# Tuning an antibody against a DUF433 protein

The target is a DUF433 domain-containing protein. The site on it is mostly helical, with hydrophobic side chains among charged ones and a short loop alongside.

Target sequence: MTVQALKKERTSHPYIVKNKDVCDGSPTIEGTRTRVIDIAIEYEVLGRSPDEIIGSHPHVSLYQIHDALSFYYENRDELDQKIKQDREFITILKGKFPSKMV

Starting antibody Fv: VH: EVQLVESGGGLVKPGGSLRLSCAASGFTFSSDNMHWVRQTPEKRLEWVATIKSSGRRTYFPDSVKGRFTISRDNAKNSLYLQMNSLRAEDTAVYYCARFAVEYIYIFLLSSSVWGQGTTVTVSS VL: DIVMTQTPLSLSVTPGQPASISCKSSQRVFEFLFEDFLNWYLQKPGQSPQLLIYYASNRASGVPDRFSGSGSGTDFTLKISRVEAEDVGVYYCMQEQKNKFTFGGGTKVEIK

Predicted structure:
């Protein structure tokens, strides 16, 4: 096992990795800073097709987008809970420091 | 300011056609999904069409599918609704709309914006 | 197809008193990131609809805090803690599923 392998946690999905130095260890497409949850939001909330999502992610292929969506739905409870925790934390900060938040 | 202005409404006979237009200003139109919603004389609101930001994906309820077409010209900040084979039940005020979207649950990416509406009357 | 049923159909309220509007869906409303995609609109006389509440409970910008939304799954409620004259109009719930949208039948709110 090399030093590079110790920094990156592979998942059961060939193109999805976790690396604490990249987006705080959120699942990302390997070799990018594109988070799985960003792809899920574009698909579910913005209603973009995988082809349209590619247009805003210059280092990502169609099969990587599909792998990210597959990973999201397989791990939905965990990923959704993480986003909820982040939302609650930001709300607390806005309450304490309203002039410093967007 | 963010603005949507509909035009092209009027009186048309059953079986006829009409094309509605919507001029958008004050926002990056090409980034947003757009919708048509109609309000019947009974004051019911009915969604009638959606077009995605790129213009390549469109969606319709069964009540208008096959009769209505939605399109956009992102260079002109314009949205269109082509209505064919019109029926009396298509009589309504037609609104062009952008729906609210929250991105990353913290930031409102797009606010809700509706135009003033344009009246379509289908009558013999 | 999902059906959205609002009750009551109309409501006559003394100024300063509370009002409550129910919206029930025939099946579970779309949920993403723990948010139910159920929105509330107000159409004031002579105006186009304006958003009050998005994702069941979030107030849109500029909406007074006397408006609140709650509920989940199939049962949703809009409350006005103290009705004011500017609150008259027709209130609509709307469910959104990715690429499909359905409005409730509307609730007319008047001042007595």
């Amino acid at each position: 096992m090399t030093v590079q392998a110790l920094k990156k946690e592979r998942t059961s999905h060939p193109y999805i990795v976790k690396n604490k130095d990249v987006c705080d260890g959120s699942p990302t497409i390997e070799g990018t800073r594109t988070r799985v949850i960003d792809i899920a939001i574009e698909y579910e909330v913005l209603g973009r097709s995988p082809d349209e999502i590619i247009g805003s992610h210059p280092h990502v292929s169609l099969y990587q987008i599909h792998d990210a969506l597959s990973f999201y739905y397989e791990n939905r409870d965990e990923l959704d809970q993480k986003i909820k925790q982040d939302r609650e934390f930001i709300t607390i900060l806005k309450g304490k420091f309203p002039s410093k938040m967007v | 300011e963010v603005q949507l202005v509909e035009s092209g409404g009027g009186l048309v006979k059953p079986g006829g056609s009409l094309r509605l237009s919507c001029a958008a200003s004050g926002f990056t139109f090409s980034s947003d999904n757009m919708h048509w919603v109609r309000q019947t004389p009974e004051k019911r609101l009915e969604w009638v069409a959606t077009i995605k930001s790129s213009g390549r994906r469109t969606y319709f309820p069964d009540s208008v599918k096959g009769r209505f077409t939605i399109s956009r010209d992102n260079a002109k900040n314009s949205l269109y609704l082509q209505m064919n084979s019109l029926r009396a039940e298509d009589t309504a005020v037609y609104y062009c709309a952008r729906f609210a979207v929250e991105y990353i649950y913290i930031f409102l990416l797009s606010s809700s914006v509706w135009g003033q509406g344009t009246t379509v009357t289908v009558s013999s | 197809d999902i059906v959205m049923t609002q009750t009551p159909l109309s409501l006559s309220v003394t100024p300063g008193q509370p009002a409550s509007i129910s919206c029930k869906s025939s099946q579970r409303v779309f949920e993403f990131l723990f948010e139910d995609f159920l929105n509330w609109y107000l159409q004031k006389p002579g105006q186009s609809p304006q958003l009050l509440i998005y994702y069941a409970s979030n107030r849109a910008s500029g909406v007074p805090d006397r408006f609140s939304g709650s509920g989940s799954g199939t049962d949703f409620t809009l409350k006005i803690s103290r009705v004011e004259a500017e609150d008259v109009g027709v209130y609509y719930c709307m469910q959104e599923q990715k690429n499909k949208f359905t409005f409730g039948g509307g609730t007319k709110v008047e001042i007595k």

All structures here are computed, and every verdict on binding is a prediction drawn from a modelled interface, not a measurement. Numbering is sequential along each chain. Antibody residues are marked heavy or light, and all others belong to the target. Each trial starts from the best design so far and is compared with it.

## Trial 1: heavy S31K and light F30Y

Problem: Heavy S31 only grazes R48, and light F30 only grazes E44. What do lysine and tyrosine do in their places?

Solution: Predicted binding is about the same, so the starting design stays. Light Y30 hydrogen-bonds to E44 with no evident benefit to the pair, while heavy K31 remains at the fringe of R48.

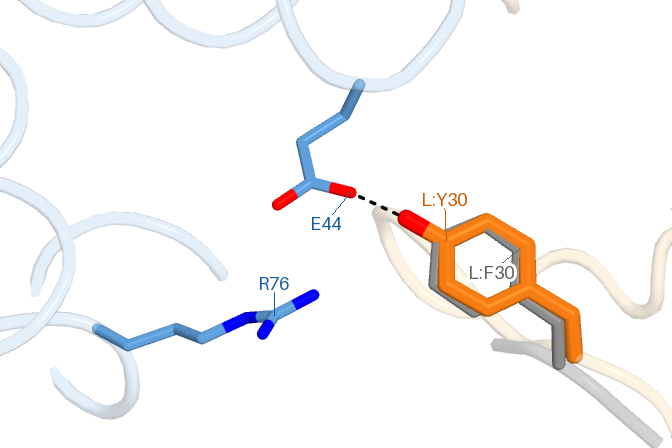
Light F30Y near E44 and R76, with the old side chain gray, the new one orange and target residues blue. Throughout, dashed lines are the polar contacts of just the one model drawn; only those that persist from model to model count as bonds in the text.

## Trial 2: heavy R56N and light E35K

Problem: Heavy R56 brushes D51 and E52, while light E35 forms a salt bridge with R87. What follows from removing the first charge and reversing the second?

Solution: The pair is predicted to weaken binding and is dropped. The variant cannot be placed reliably on the target. Repulsion between light K35 and R87 is plausible, but neither substitution is tested alone.

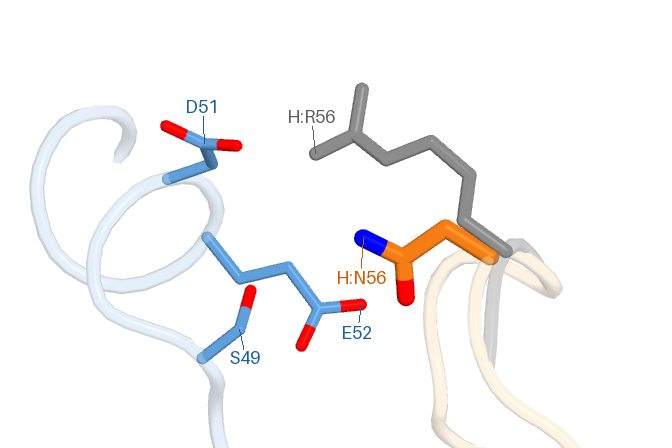
Heavy R56N, overlaid on the earlier pose, near S49, D51 and E52.

## Trial 3: heavy R57Y and light Y55V

Problem: Heavy R57 hydrogen-bonds to S49 and forms a salt bridge with D51; light Y55 scarcely reaches V45. How do tyrosine and valine compare?

Solution: The modelled interaction gets much stronger, and both substitutions are carried forward. Heavy Y57 lies against S49 and E52 and hydrogen-bonds to D51, while light V55 makes no lasting contact. Nearby, heavy R56 gains a salt bridge with D51, and heavy K52 gains one with E52 plus a hydrogen bond to the G47 backbone. This reorganized network may explain the gain, though either substitution could contribute.

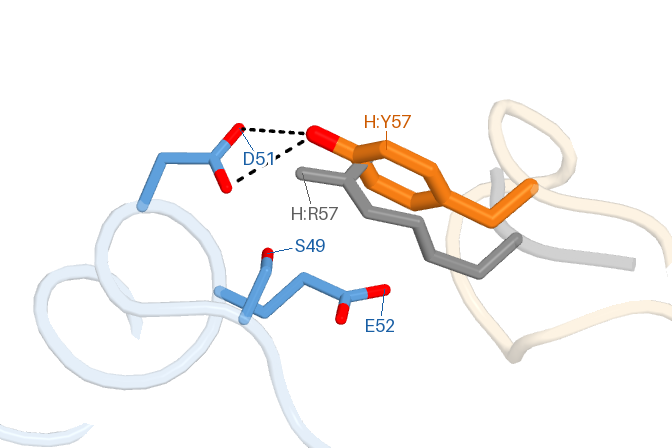
Heavy R57Y beside S49, D51 and E52.

## Trial 4: heavy I106G

Problem: Heavy I106 rests against I83, D86 and R87, and its backbone hydrogen-bonds to R87. What happens without the side chain?

Solution: Glycine is predicted to diminish binding, so isoleucine stays. The backbone bond survives, but the side-chain packing goes, as do contacts from heavy V101 to L46 and heavy Y103 to V45. Isoleucine probably both fills space and steadies its loop.

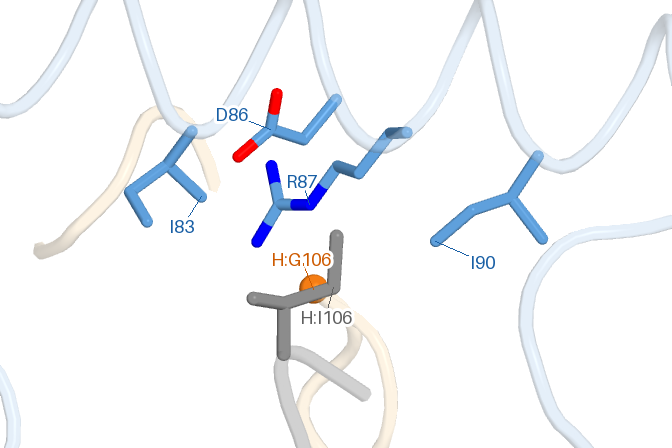
Heavy I106G with I83, D86, R87 and I90.

## Trial 5: heavy Y103R and light F34L

Problem: Heavy Y103 sits on I41 and V45, and light F34 on D80 and K84. How do arginine and leucine fare in place of these rings?

Solution: The modelled interaction gets weaker, and neither is kept. Heavy R103 touches I41 and forms a salt bridge with D38, but approaches the positive R35. Light L34 contacts D80, Q81 and K84, and heavy K52 loses its salt bridge. Charge repulsion may contribute, though the two substitutions share any blame.

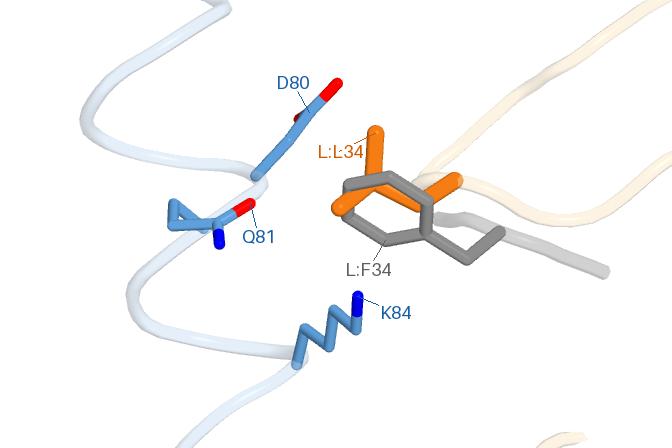
Light F34L beside D80, Q81 and K84.

## Trial 6: light F30R and light L33Q

Problem: Light F30 leans on E44. Light L33 nestles among I37, I41, D80 and I83, its backbone bonded to R87. What do polar replacements do?

Solution: They are predicted to weaken binding sharply and are discarded. Light R30 hydrogen-bonds to the E44 backbone. Light Q33 bonds to R87 and still touches I83, but leaves I37, I41 and D80. The new bonds probably cannot repay the lost hydrophobic contact.

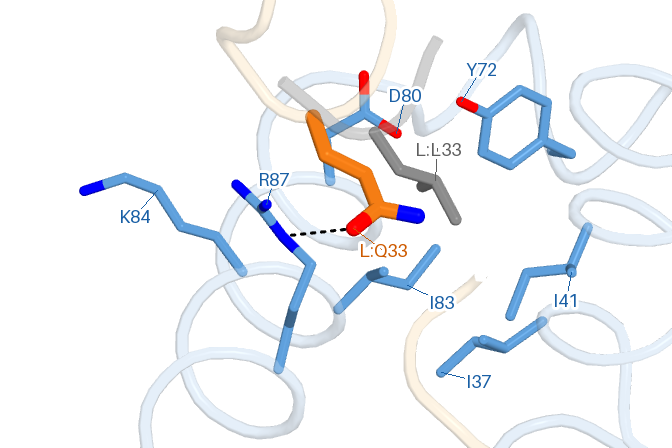
Light L33Q among I37, I41, D80, I83 and R87.

## Trial 7: heavy Y103F

Problem: Heavy Y103 contacts I41 and V45. What does removing its hydroxyl change?

Solution: This is predicted to boost binding, giving a new best design so far. Heavy F103 settles against I37 and I41, and the backbone of heavy Y105 gains a hydrogen bond to R35. A wholly nonpolar ring likely suits the isoleucines better.

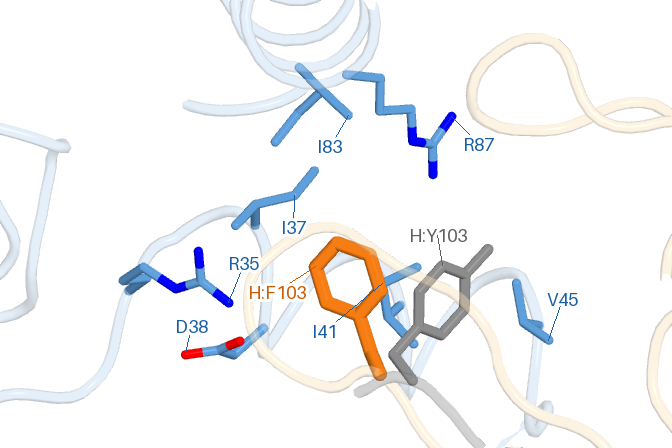
Heavy Y103F near R35, I37, D38, I41 and V45.

## Trial 8: heavy F103R

Problem: Heavy F103 now covers I37 and I41. How does arginine behave here as a lone substitution?

Solution: The modelled interaction gets much weaker, so phenylalanine remains. Heavy R103 finds no stable partner, the antibody shifts, and heavy Y105 loses its contacts with R35 and I90. A positive charge seems poorly matched to a hydrophobic patch beside R35, consistent with trial 5.

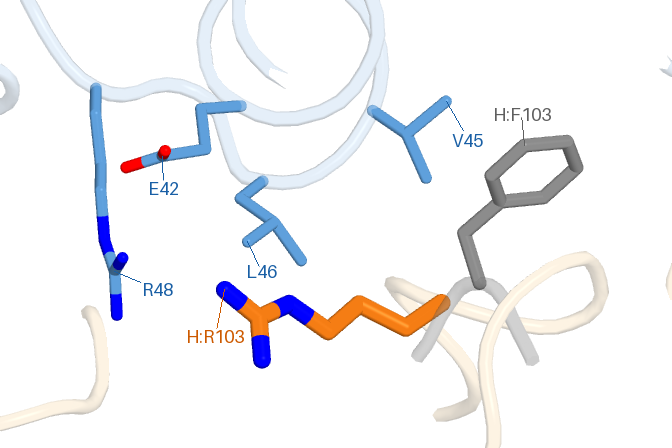
Heavy F103R near E42, V45, L46 and R48, with the old binder overlaid on the new pose.

## Trial 9: light F34N

Problem: Light F34 lies along D80 and K84. Does a small polar side chain suit these charged neighbours?

Solution: Asparagine is predicted to diminish binding greatly and is not kept. No trustworthy arrangement of the complex emerges. Charged residues also have nonpolar carbon stems, and the ring may serve to cover them.

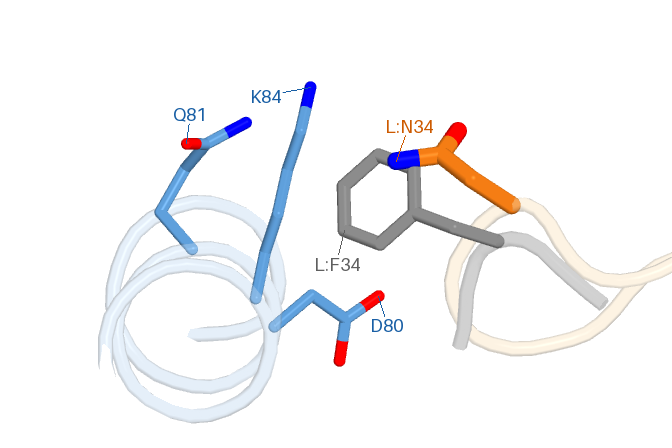
Light F34N, overlaid on the earlier pose, with D80, Q81 and K84.

## Trial 10: light F37G

Problem: Light F37 rests on V45. What is the effect of trimming it to glycine?

Solution: The modelled interaction gets far weaker, and the ring stays. The variant's position on the target is uncertain. The V45 contact alone hardly explains so large a loss, so the ring may also support the shape of its loop.

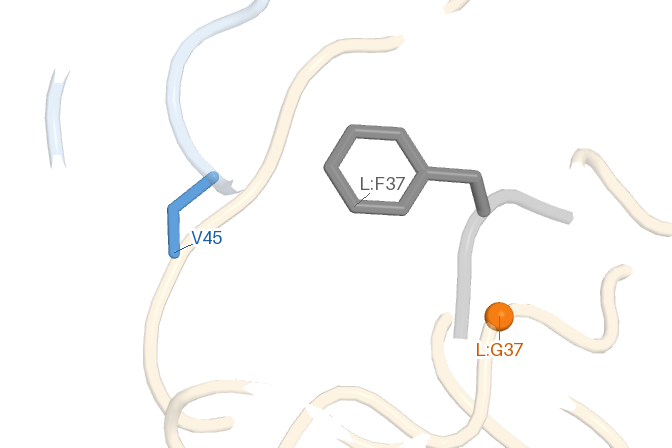
Light F37G beside V45.

## Trial 11: light F32V

Problem: Light F32 spans A40, I41, E44, V45 and Y72. How does a compact hydrophobic residue do here?

Solution: Valine is predicted to weaken binding and is set aside. Of those partners, light V32 keeps only V45, probably because it is too short to reach the rest.

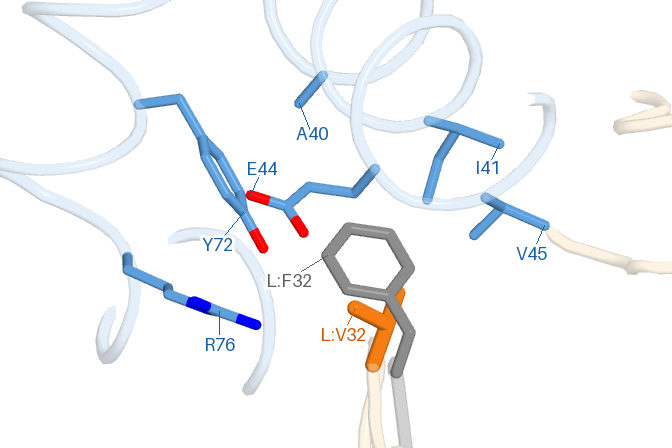
Light F32V among A40, I41, E44, V45 and Y72.

## Trial 12: heavy Y105E

Problem: Heavy Y105 touches I90 and hydrogen-bonds to R35 through its backbone. What does an acidic side chain bring?

Solution: Predicted binding hardly moves, and tyrosine is retained. Heavy E105 loses I90 but keeps the backbone bond, while light F32 picks up R76 and light F34 picks up Q81. The backbone may matter more than the side chain here.

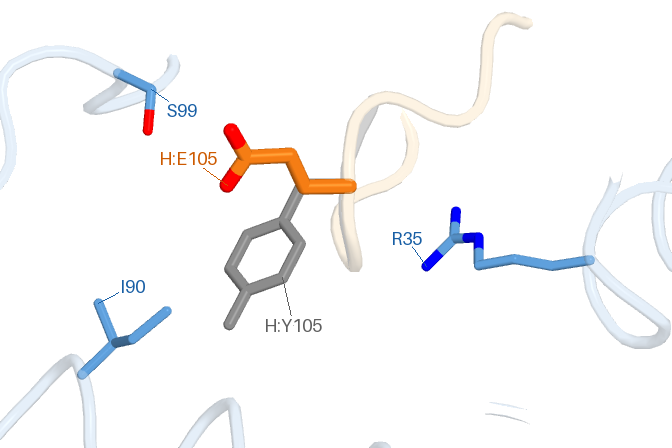
Heavy Y105E with R35, I90 and S99.

## Trial 13: heavy F103V and light F32P

Problem: Heavy F103 meets I37 and I41, and light F32 meets A40, I41, E44, V45 and Y72. What happens with valine and proline instead?

Solution: Together they are predicted to diminish binding severely, and both are dropped. The complex cannot be modelled with confidence. Losing both rings around I41 is a likely cause, and proline could also distort its loop.

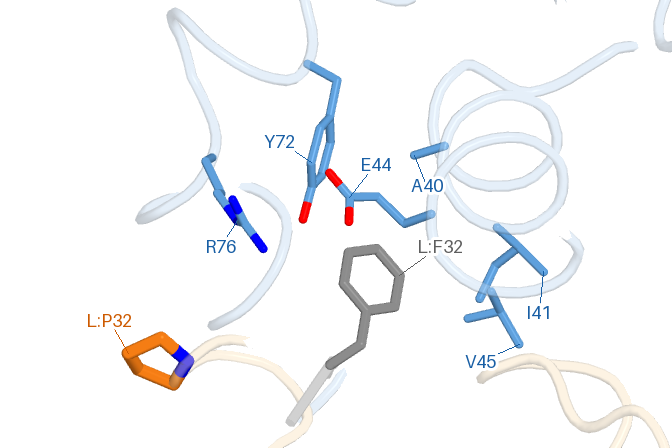
Light F32P, overlaid on the earlier pose, near A40, I41, E44, V45 and Y72.

## Trial 14: heavy K52R and light L33F

Problem: Heavy K52 bonds to the G47 backbone, touches R48 and forms a salt bridge with E52. Light L33 contacts I37, I41 and D80, with a backbone bond to R87. What do larger residues of similar chemistry do?

Solution: The modelled interaction stays about level, so neither is adopted. Heavy R52 keeps the bonds to G47 and E52, and light F33 adds Y72 and I83. Lost contacts at heavy S54, heavy Y57 and heavy I106 may offset these additions.

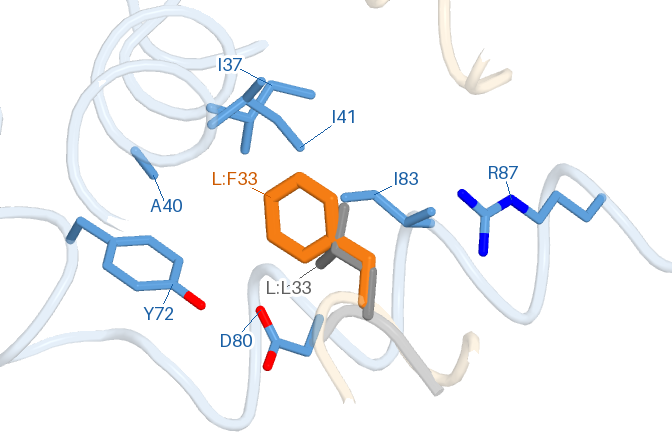
Light L33F among I37, I41, Y72, D80, I83 and R87.

## Trial 15: light F32M

Problem: The light F32 ring lies across A40, I41, E44, V45 and Y72. How does a long, flexible methionine compare?

Solution: It is predicted to weaken binding greatly, and phenylalanine stays. Light M32 reaches all of these but V45, yet the antibody shifts, bringing light E31 near the like-charged D80 and breaking the bond from heavy Y105 to R35. With valine also falling short, a broad, rigid ring seems to matter beyond hydrophobicity alone.

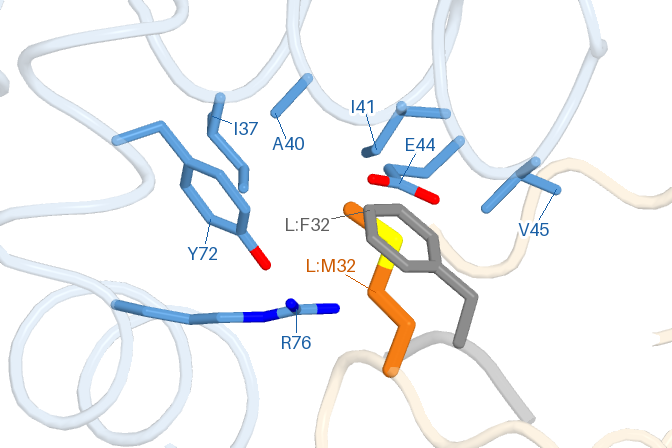
Light F32M with A40, I41, E44, V45 and Y72.

## Trial 16: heavy S54K

Problem: Heavy S54 hydrogen-bonds to E52 through both backbone and side chain. What does a positive charge do beside this acid?

Solution: Predicted binding is essentially unchanged, and serine remains. Heavy K54 forms no persistent contact, with E52 or elsewhere. The serine's bonds may be dispensable, or renewed contact between light E35 and R87 may compensate.

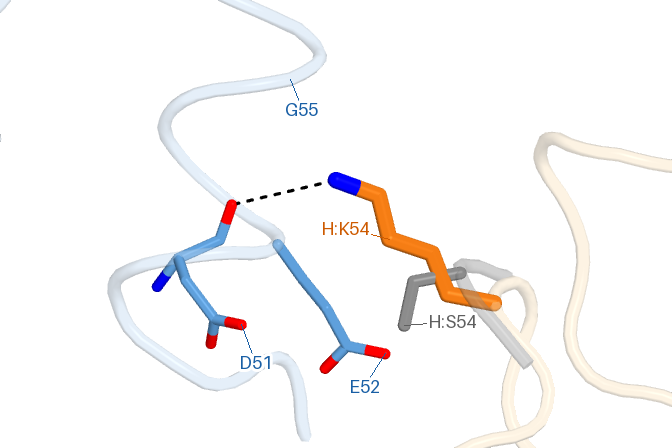
Heavy S54K near D51, E52 and G55.

## Trial 17: heavy S53P

Problem: Heavy S53 only skims R48 and E52. What does proline do here?

Solution: Proline is predicted to strengthen binding and is kept. Heavy P53 presses against R48, heavy N33 gains a hydrogen bond to R48, and heavy K52 gains one to the L46 backbone, although some packing is lost elsewhere. Proline may hold its loop in a shape that fits the target's.

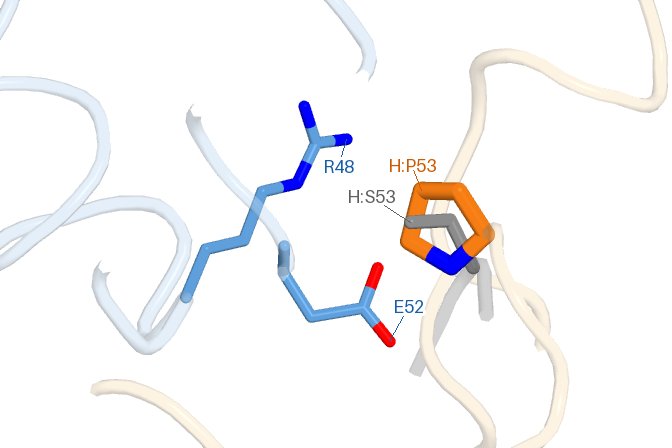
Heavy S53P beside R48 and E52.

## The design with heavy S53P, R57Y and Y103F and light Y55V

The best design overall carries these four substitutions, and its confidently modelled interaction is much stronger than that of the start.

Final sequence: VH: EVQLVESGGGLVKPGGSLRLSCAASGFTFSSDNMHWVRQTPEKRLEWVATIKPSGRYTYFPDSVKGRFTISRDNAKNSLYLQMNSLRAEDTAVYYCARFAVEFIYIFLLSSSVWGQGTTVTVSS VL: DIVMTQTPLSLSVTPGQPASISCKSSQRVFEFLFEDFLNWYLQKPGQSPQLLIYVASNRASGVPDRFSGSGSGTDFTLKISRVEAEDVGVYYCMQEQKNKFTFGGGTKVEIK

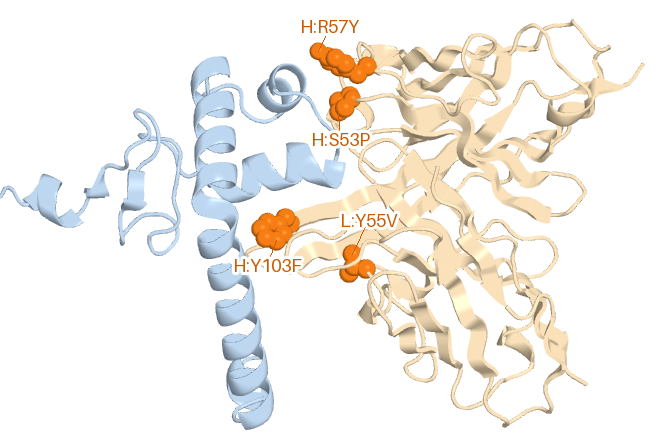
The final complex, with the target pale blue, the binder pale orange and side chains that differ from the start as orange spheres.

## What this target wants from a binder

The predictions favor nonpolar cover for the helical face bearing I37, I41 and V45. That means phenylalanine at heavy 103, light 32 and light 37, and probably a hydrophobic residue such as leucine or phenylalanine at light 33. Along D80 to I90, they favor a ring at light 34 and isoleucine at heavy 106, with an acid at light 35 facing R87.

Around L46 to E52, the favored design is more polar. Heavy N33 and heavy K52 bond to the target's backbone, heavy R56 and heavy Y57 engage D51, and heavy P53 meets R48. Heavy 31, 54 and 105 appear more tolerant of change.

The predictions argue against arginine at heavy 103, smaller or more flexible residues at light 32, asparagine at light 34, and glycine at heavy 106 or light 37. From paired substitutions only, they also caution against glutamine at light 33 and lysine at light 35. On the hydrophobic face, they favor keeping close nonpolar packing over trading it for a new hydrogen bond or salt bridge.